# Designing a nanobody against a Commensalibacter DUF1971 protein

The target is a DUF1971 domain-containing protein from Commensalibacter.

Target sequence: MMNAVKQNYGDGKLVCYKTLPIWNVKTLPKSFKECHNTKEGVWAKLKILSGSLVMEFLNDKKEIEKETEYSVVHQPEMIKPRQYHKIASCSEDMTCQLSFYTVSSND

Starting nanobody, numbered sequentially along the chain: EVQLQASGGGLVQAGGSLRLSCAASRSLFQFMDFGWYRQAPGKQRELVASITDNGDTKYPDSVKGRFAISRDNAENTVYLQMNSLKPEDTAVYYCNTEDFARREFWGQGTQVTVSS

Here is the predicted structure of the unmutated complex.
């Protein structure tokens, strides 16, 4: 089910095209703990539903540039297209959900 | 990175059948969309079947009713059943995937030759 998001990145309106299952510490796929990104034109939104996690952001040489702890009260911003990142650690009670967005095709 | 390996091609007489397989090397297979493409000499690569993570399929008119794509999430494998083959189906067949982050990955091709 696609949901429109009122966040302007240039002239486009972002719409959700995929939402993955809710994950906890035990079900979080290994690939999200490794350095990864999205294709150009694809934003990701990680929503923290309980607990906390630490996200690392990396440059093109895979060097860590920023490390931030997120929680229910300190949600991550949209992850920009092609930005390298990974989940470095999680609290035992962490749950989260990842959704993906693109610019509306009718624009 | 996802590695894809297509297999199952070969020589078959017109009217025959083949089943192609595309094995994937990664977890998260169940969240990915897959497609089969073909390219004949001197022609552009064309989609012949696609399947979403939900199991929804699409086919162009040229193969509809003759080709069937399926997936086995337990075996991380996508299949293309090709029935009622025609000489014009002769091509190199490729599988591809587009993950949930829209990144594309391609397998090596497998040759299908349909003799008249």
């Amino acid at each position: 089910m696609m949901n429109a998001v009122k966040q302007n990145y240039g002239d486009g309106k972002l719409v959700c095209y995929k939402t993955l299952p809710i994950w906890n510490v035990k079900t979080l796929p290994k690939s999200f703990k490794e350095c990864h990104n999205t294709k150009e034109g694809v934003w990701a939104k990680l929503k923290i539903l309980s607990g906390s996690l630490v996200m690392e952001f990396l440059n093109d040489k895979k060097e860590i540039e920023k490390e931030t702890e997120y929680s229910v009260v300190h949600q991550p911003e949209m992850i920009k297209p092609r930005q390298y990142h990974k989940i470095a650690s999680c609290s035992e009670d962490m749950t989260c959900q990842l959704s993906f967005y693109t610019v509306s095709s009718n624009d | 990175e996802v590695q894809l390996q297509a297999s199952g091609g070969g020589l078959v007489q017109a009217g025959g059948s083949l089943r192609l397989s595309c094995a994937a090397s990664r977890s998260l297979f169940q969240f990915m969309d897959f497609g089969w493409y073909r390219q004949a000499p001197g022609k552009q690569r064309e989609l012949v079947a696609s399947i979403t993570d939900n199991g929804d399929t699409k086919y162009p008119d040229s193969v509809k009713g003759r080709f069937a794509i399926s997936r086995d999430n337990a075996e991380n494998t996508v299949y293309l059943q090709m029935n009622s083959l025609k000489p014009e189906d002769t091509a190199v067949y490729y599988c591809n995937t587009e993950d949930f982050a829209r990144r594309e990955f391609w397998g090596q091709g497998t040759q299908v030759t349909v003799s008249s």

All structures and binding effects described here are computed, not measured.

## F100W

What happens when the binder's CDR3 residue Phe100 becomes tryptophan? F100W is predicted to strengthen binding and is carried forward. Both residues hydrogen-bond through their backbone to target Tyr17 and lie against target Lys18, Leu20, Phe32 and Phe100. The larger ring may fill this mostly hydrophobic patch better. Binder Phe31 also gains a backbone hydrogen bond to target Lys18.

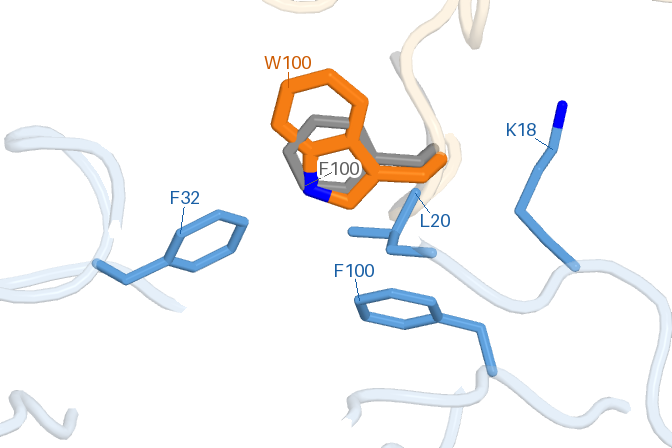
F100W, with the old side chain gray, the new one orange, and target Lys18, Leu20, Phe32 and Phe100 blue. Throughout, dashed lines are the polar contacts of just the one model drawn; some don't hold up in repeat predictions, and the text doesn't count them.

## A101L

How does leucine fare at the next binder position? A101L falls far behind the best design so far in the prediction. Ala101 rests against target Thr38 and Phe100, and its backbone hydrogen-bonds to that of target Lys39. The leucine variant cannot be placed reliably, perhaps because such a close backbone approach leaves little room.

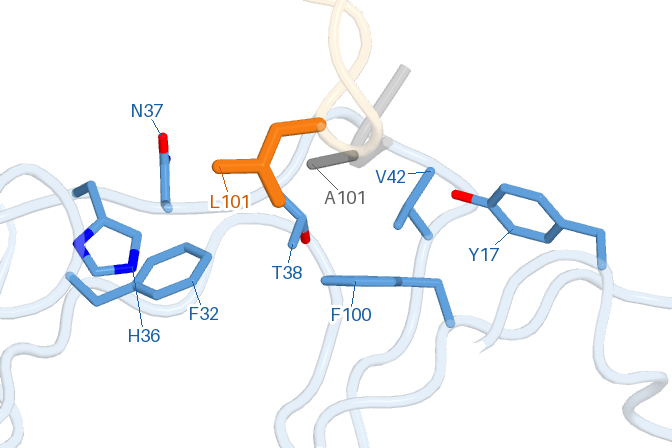
A101L amid target residues including Thr38, Val42 and Phe100.

## W100I

What if isoleucine replaces binder Trp100? Predicted binding is much weaker with W100I, and no dependable complex emerges. Isoleucine is hydrophobic too, but its short, branched side chain probably cannot cover the patch around target Leu20 and Phe32 as an aromatic ring does.

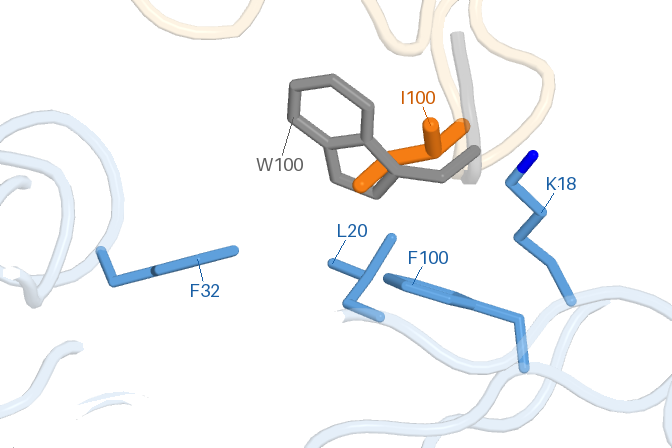
W100I beside target Lys18, Leu20, Phe32 and Phe100.

## D53Q

What does glutamine do in place of Asp53 in the binder's CDR2? D53Q underperforms in silico. A salt bridge to target Lys18 becomes a hydrogen bond from a neutral amide, suggesting that the negative charge contributes.

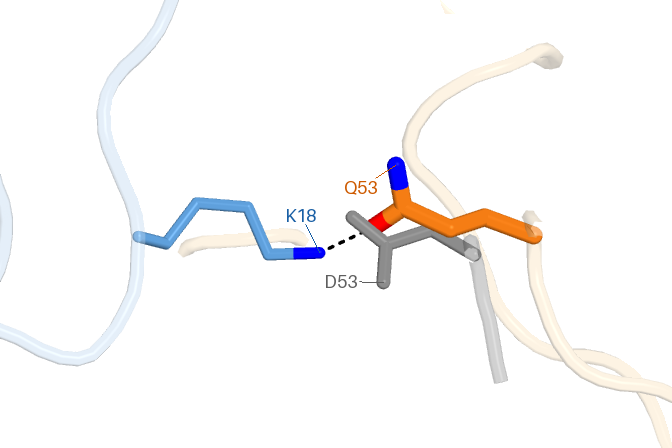
D53Q next to target Lys18.

## D33N, D53E and R102Q

How do D33N, D53E and R102Q act together? They are predicted to weaken binding. Binder position 33 loses a marginal contact with target Lys18, while Glu53 keeps the salt bridge. Binder Gln102 still meets target Tyr17, Lys39 and Val42 but, unlike arginine, misses Thr102. This trial cannot separate the effects.

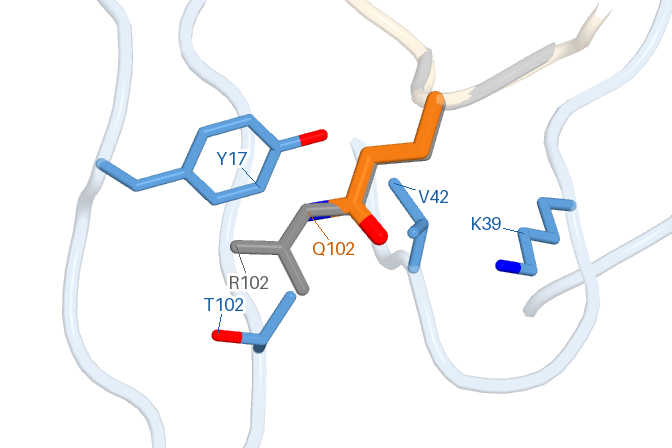
R102Q with target Tyr17, Lys39, Val42 and Thr102.

## W100K

What follows when binder Trp100 becomes lysine? W100K underperforms badly in silico, leaving the binder's placement uncertain. The substitution removes the ring from a largely nonpolar patch and would put a positive charge near target Lys18, both plausible costs.

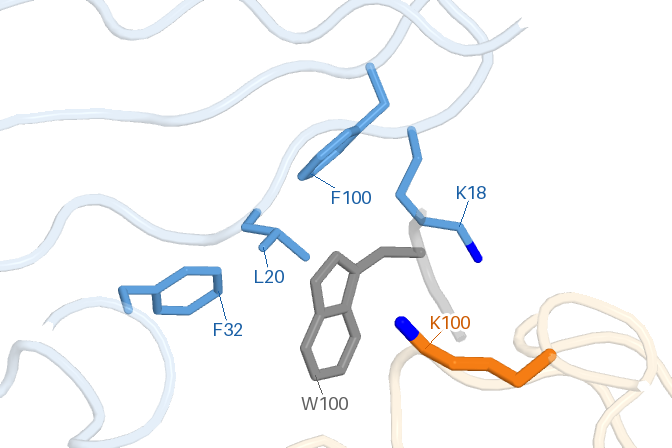
W100K laid onto the earlier pose, with target Lys18, Leu20, Phe32 and Phe100.

## F31I

How does isoleucine compare with Phe31 in the binder's CDR1? F31I comes out far behind in the prediction. Phe31 lies against target Leu20 and Pro21, with a backbone hydrogen bond to Lys18, whereas the variant has no trustworthy pose. Aromatic rings often pair well with proline, which may explain the preference.

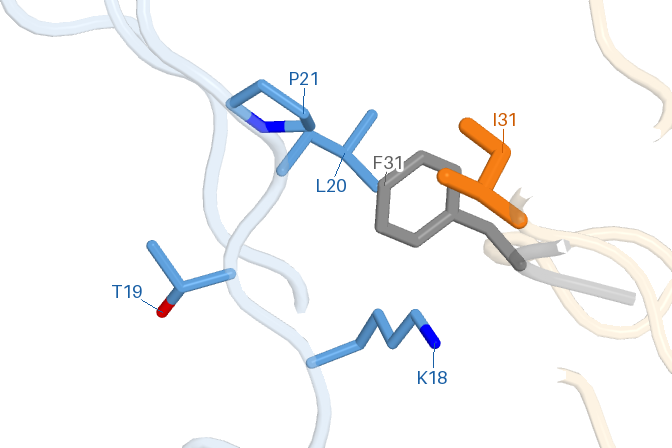
F31I alongside target Lys18, Thr19, Leu20 and Pro21.

## R26S

What comes of shortening binder Arg26 to serine? R26S leaves predicted binding essentially unchanged and is not kept. This CDR1 arginine only grazes target Ser31, and serine makes no lasting contact, so little seems to be at stake.

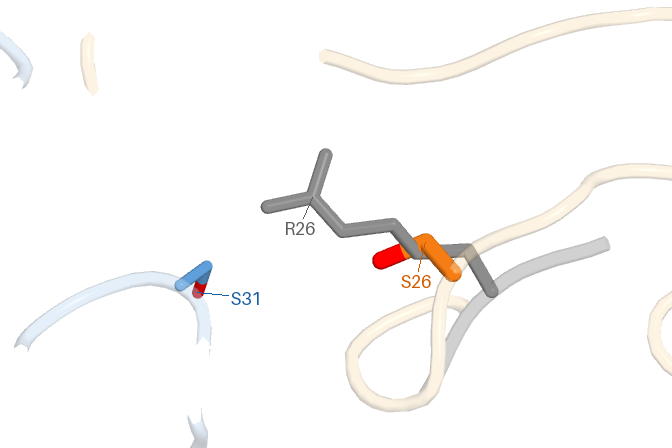
R26S near target Ser31.

## D53F, R102N and E104L

What is the joint effect of D53F, R102N and E104L? Predicted binding is far weaker, and the complex cannot be modelled with confidence. Beforehand, binder Asp53 pairs with target Lys18, binder Arg102 lies along target Tyr17, Lys39, Val42 and Thr102, and binder Glu104 has no stable contact. Replacing the two engaged side chains is a likely cause, though no substitution is isolated.

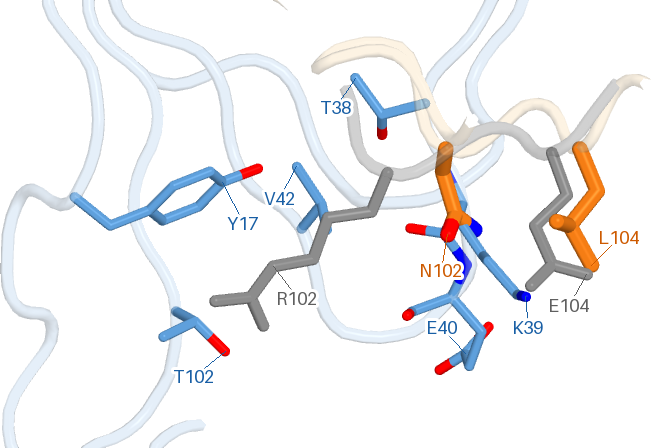
R102N and E104L laid onto the earlier pose, with target residues including Tyr17, Lys39, Val42 and Thr102.

## D53G

What if binder Asp53 becomes glycine? D53G comes out behind in the prediction. The salt bridge to target Lys18 disappears and nothing replaces it. As with glutamine, the lost charge is a likely reason.

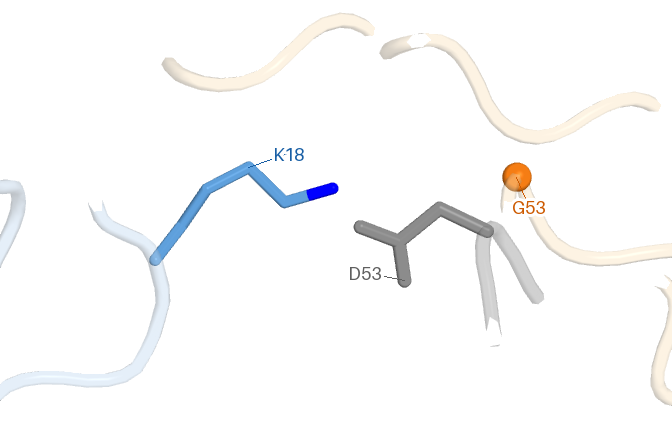
D53G with target Lys18.

## S27E

How does glutamate perform in place of the binder's CDR1 residue Ser27? S27E outperforms the best design so far in silico and joins F100W. Serine has no consistent contact, but glutamate reaches target Pro29 and Lys30, hydrogen-bonding to the backbone of Lys30 and Ser31 and to the Ser31 side chain. These target residues begin a helix, where exposed backbone NH groups probably suit a carboxylate.

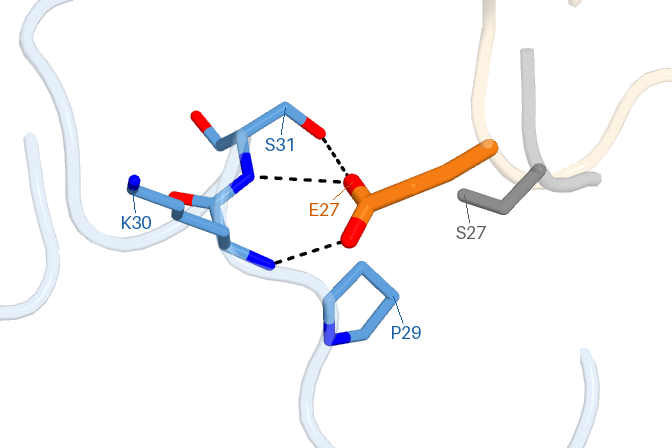
S27E beside target Pro29, Lys30 and Ser31.

## R102W

What does tryptophan do in place of binder Arg102? R102W is predicted to weaken binding. Arginine contacts target Tyr17, Val42 and Thr102, whereas tryptophan meets target Ser31 and His36 in a shifted pose.

Binder Asp53 loses its salt bridge, and binder Trp100 and Ala101 lose their backbone hydrogen bonds. Binder Asp33 and Asp99 now pair with target Lys18, and Asp99 bonds backbone to backbone with target Lys39, but these gains apparently do not compensate.

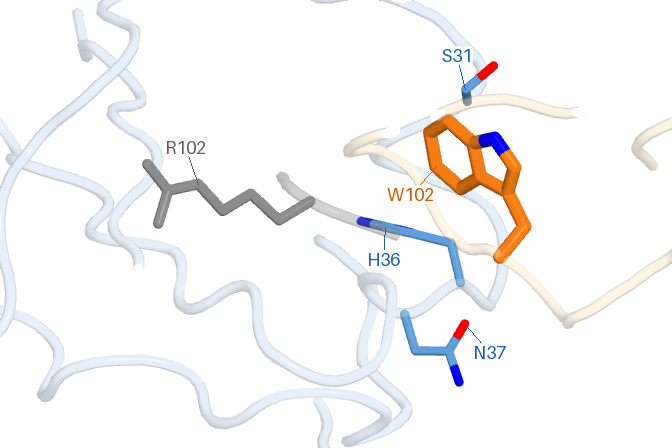
R102W, with the old binder laid onto the new pose, near target Ser31, His36 and Asn37.

## Q30E, K58N and R103H

Where do Q30E, K58N and R103H take the design? It comes out ahead in the prediction, and all three are kept. Binder positions 30 and 58 make no persistent target contact before or after. In CDR3, His103 preserves arginine's hydrogen bond to the backbone of target Asn37, adds one to its side chain, and nestles against target Asn37, Thr38 and Lys39. The compact polar ring may suit this loop, but the gain can be credited only to the set.

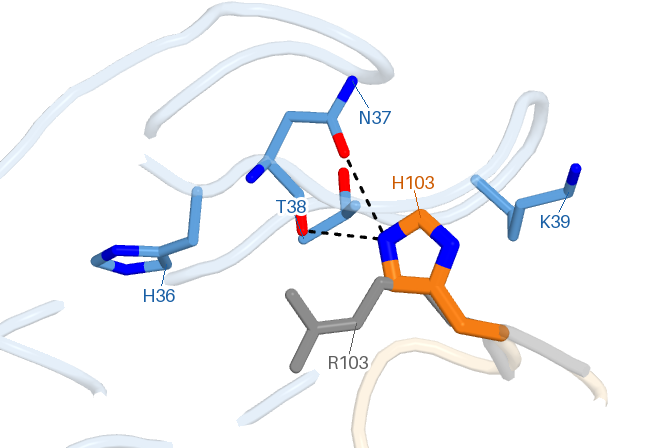
R103H with target His36, Asn37, Thr38 and Lys39.

## A101K

How does lysine fare in place of binder Ala101? A101K makes predicted binding much weaker. Lysine retains the contact with target Thr38 and the backbone bond to target Lys39, and also touches target Phe100. The contacts do not explain the loss, though crowding or a partly buried charge might.

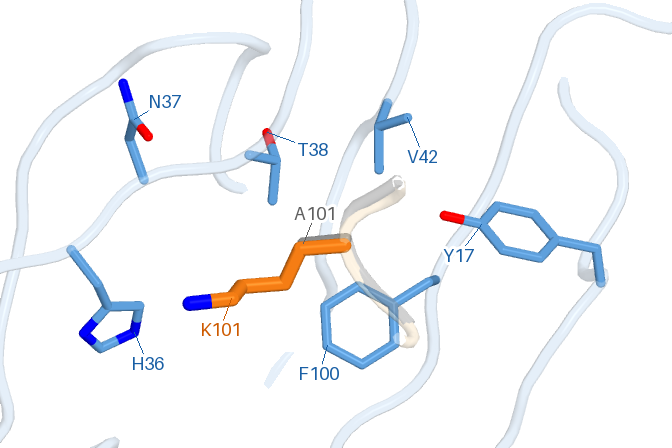
A101K amid target residues including Tyr17, Thr38 and Phe100.

## R26P, D33A and A101G

What results from combining R26P, D33A and A101G? The variant underperforms by a wide margin in silico and yields no reliable pose. Of the original binder residues, Arg26 has no regular contact, Asp33 just brushes target Lys18, and Ala101 engages target Thr38 and Lys39. Glycine might loosen CDR3, or proline might distort CDR1, but the cause is unresolved.

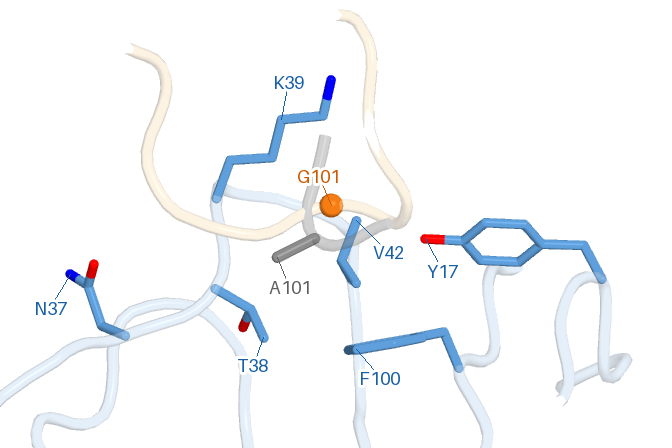
A101G among target residues including Thr38, Lys39 and Phe100.

## L28I

What happens when binder Leu28 becomes its isomer, isoleucine? L28I is predicted to weaken binding greatly. This CDR1 leucine touches target Trp23, Pro29 and Phe32. Isoleucine loses the Trp23 contact, and binder Glu27 loses a hydrogen bond to target Ser31. Branching nearer the backbone may both spoil the fit and disturb the neighbouring residue.

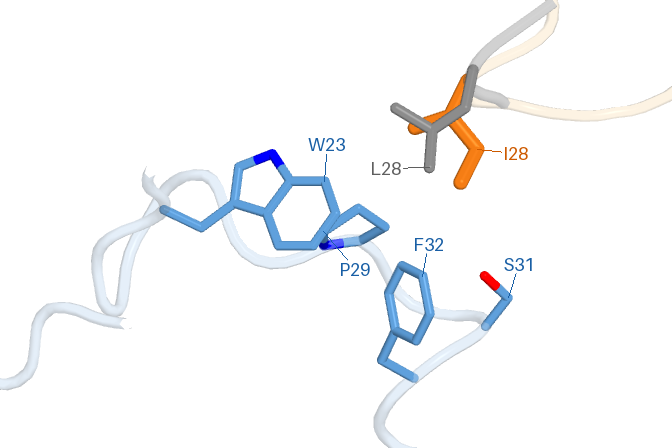
L28I with target Trp23, Pro29, Ser31 and Phe32.

## A101I

What does isoleucine do at binder position 101? A101I lands far behind in the prediction. It keeps alanine's contact with target Thr38 and reaches target Phe100, but loses the backbone bond to target Lys39. Binder His103 also loses a hydrogen bond to target Asn37 and its contact with Thr38. The extra bulk probably pushes the two loops apart.

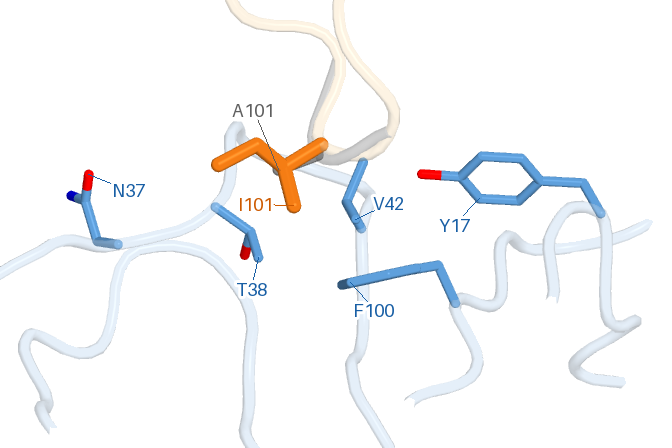
A101I beside target Tyr17, Asn37, Thr38, Val42 and Phe100.

## The final design and what this target wants

The best design overall carries S27E, Q30E, K58N, F100W and R103H. Its predicted binding is much stronger than that of the starting nanobody, and its interface is modelled with confidence.

Final sequence: EVQLQASGGGLVQAGGSLRLSCAASRELFEFMDFGWYRQAPGKQRELVASITDNGDTNYPDSVKGRFAISRDNAENTVYLQMNSLKPEDTAVYYCNTEDWARHEFWGQGTQVTVSS

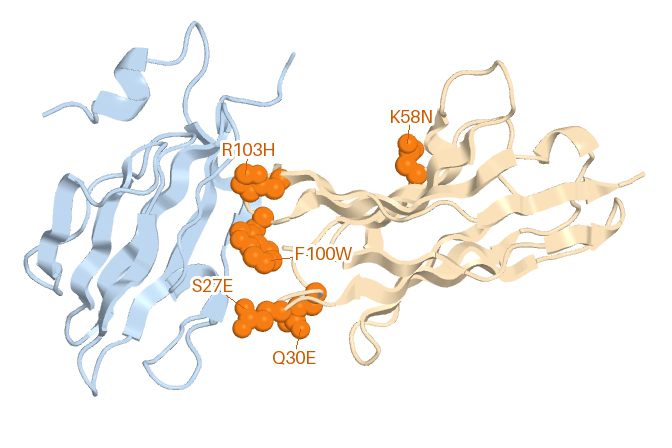
The final complex, with the target pale blue, the binder pale orange and side chains that differ from the start as orange spheres.

In the binder's CDR3, the predictions favor a large aromatic at 100 for the patch around target Leu20 and Phe32, and alanine at 101, where the backbone bonds to target Lys39. Arginine remains preferred at 102, and histidine appears to suit 103, though it is tested only alongside other substitutions.

In CDR1, they favor glutamate at 27 for the start of the target helix, leucine at 28 against target Trp23, Pro29 and Phe32, and phenylalanine at 31 over target Leu20 and Pro21. In CDR2, they favor an acidic residue at 53, opposite target Lys18.

The predictions argue against giving up the binder's rings at 31 and 100, enlarging Ala101, neutralizing Asp53, or placing isoleucine at 28 or tryptophan at 102. At the nonpolar contacts, hydrophobicity alone appears insufficient: the side chain also needs a matching shape.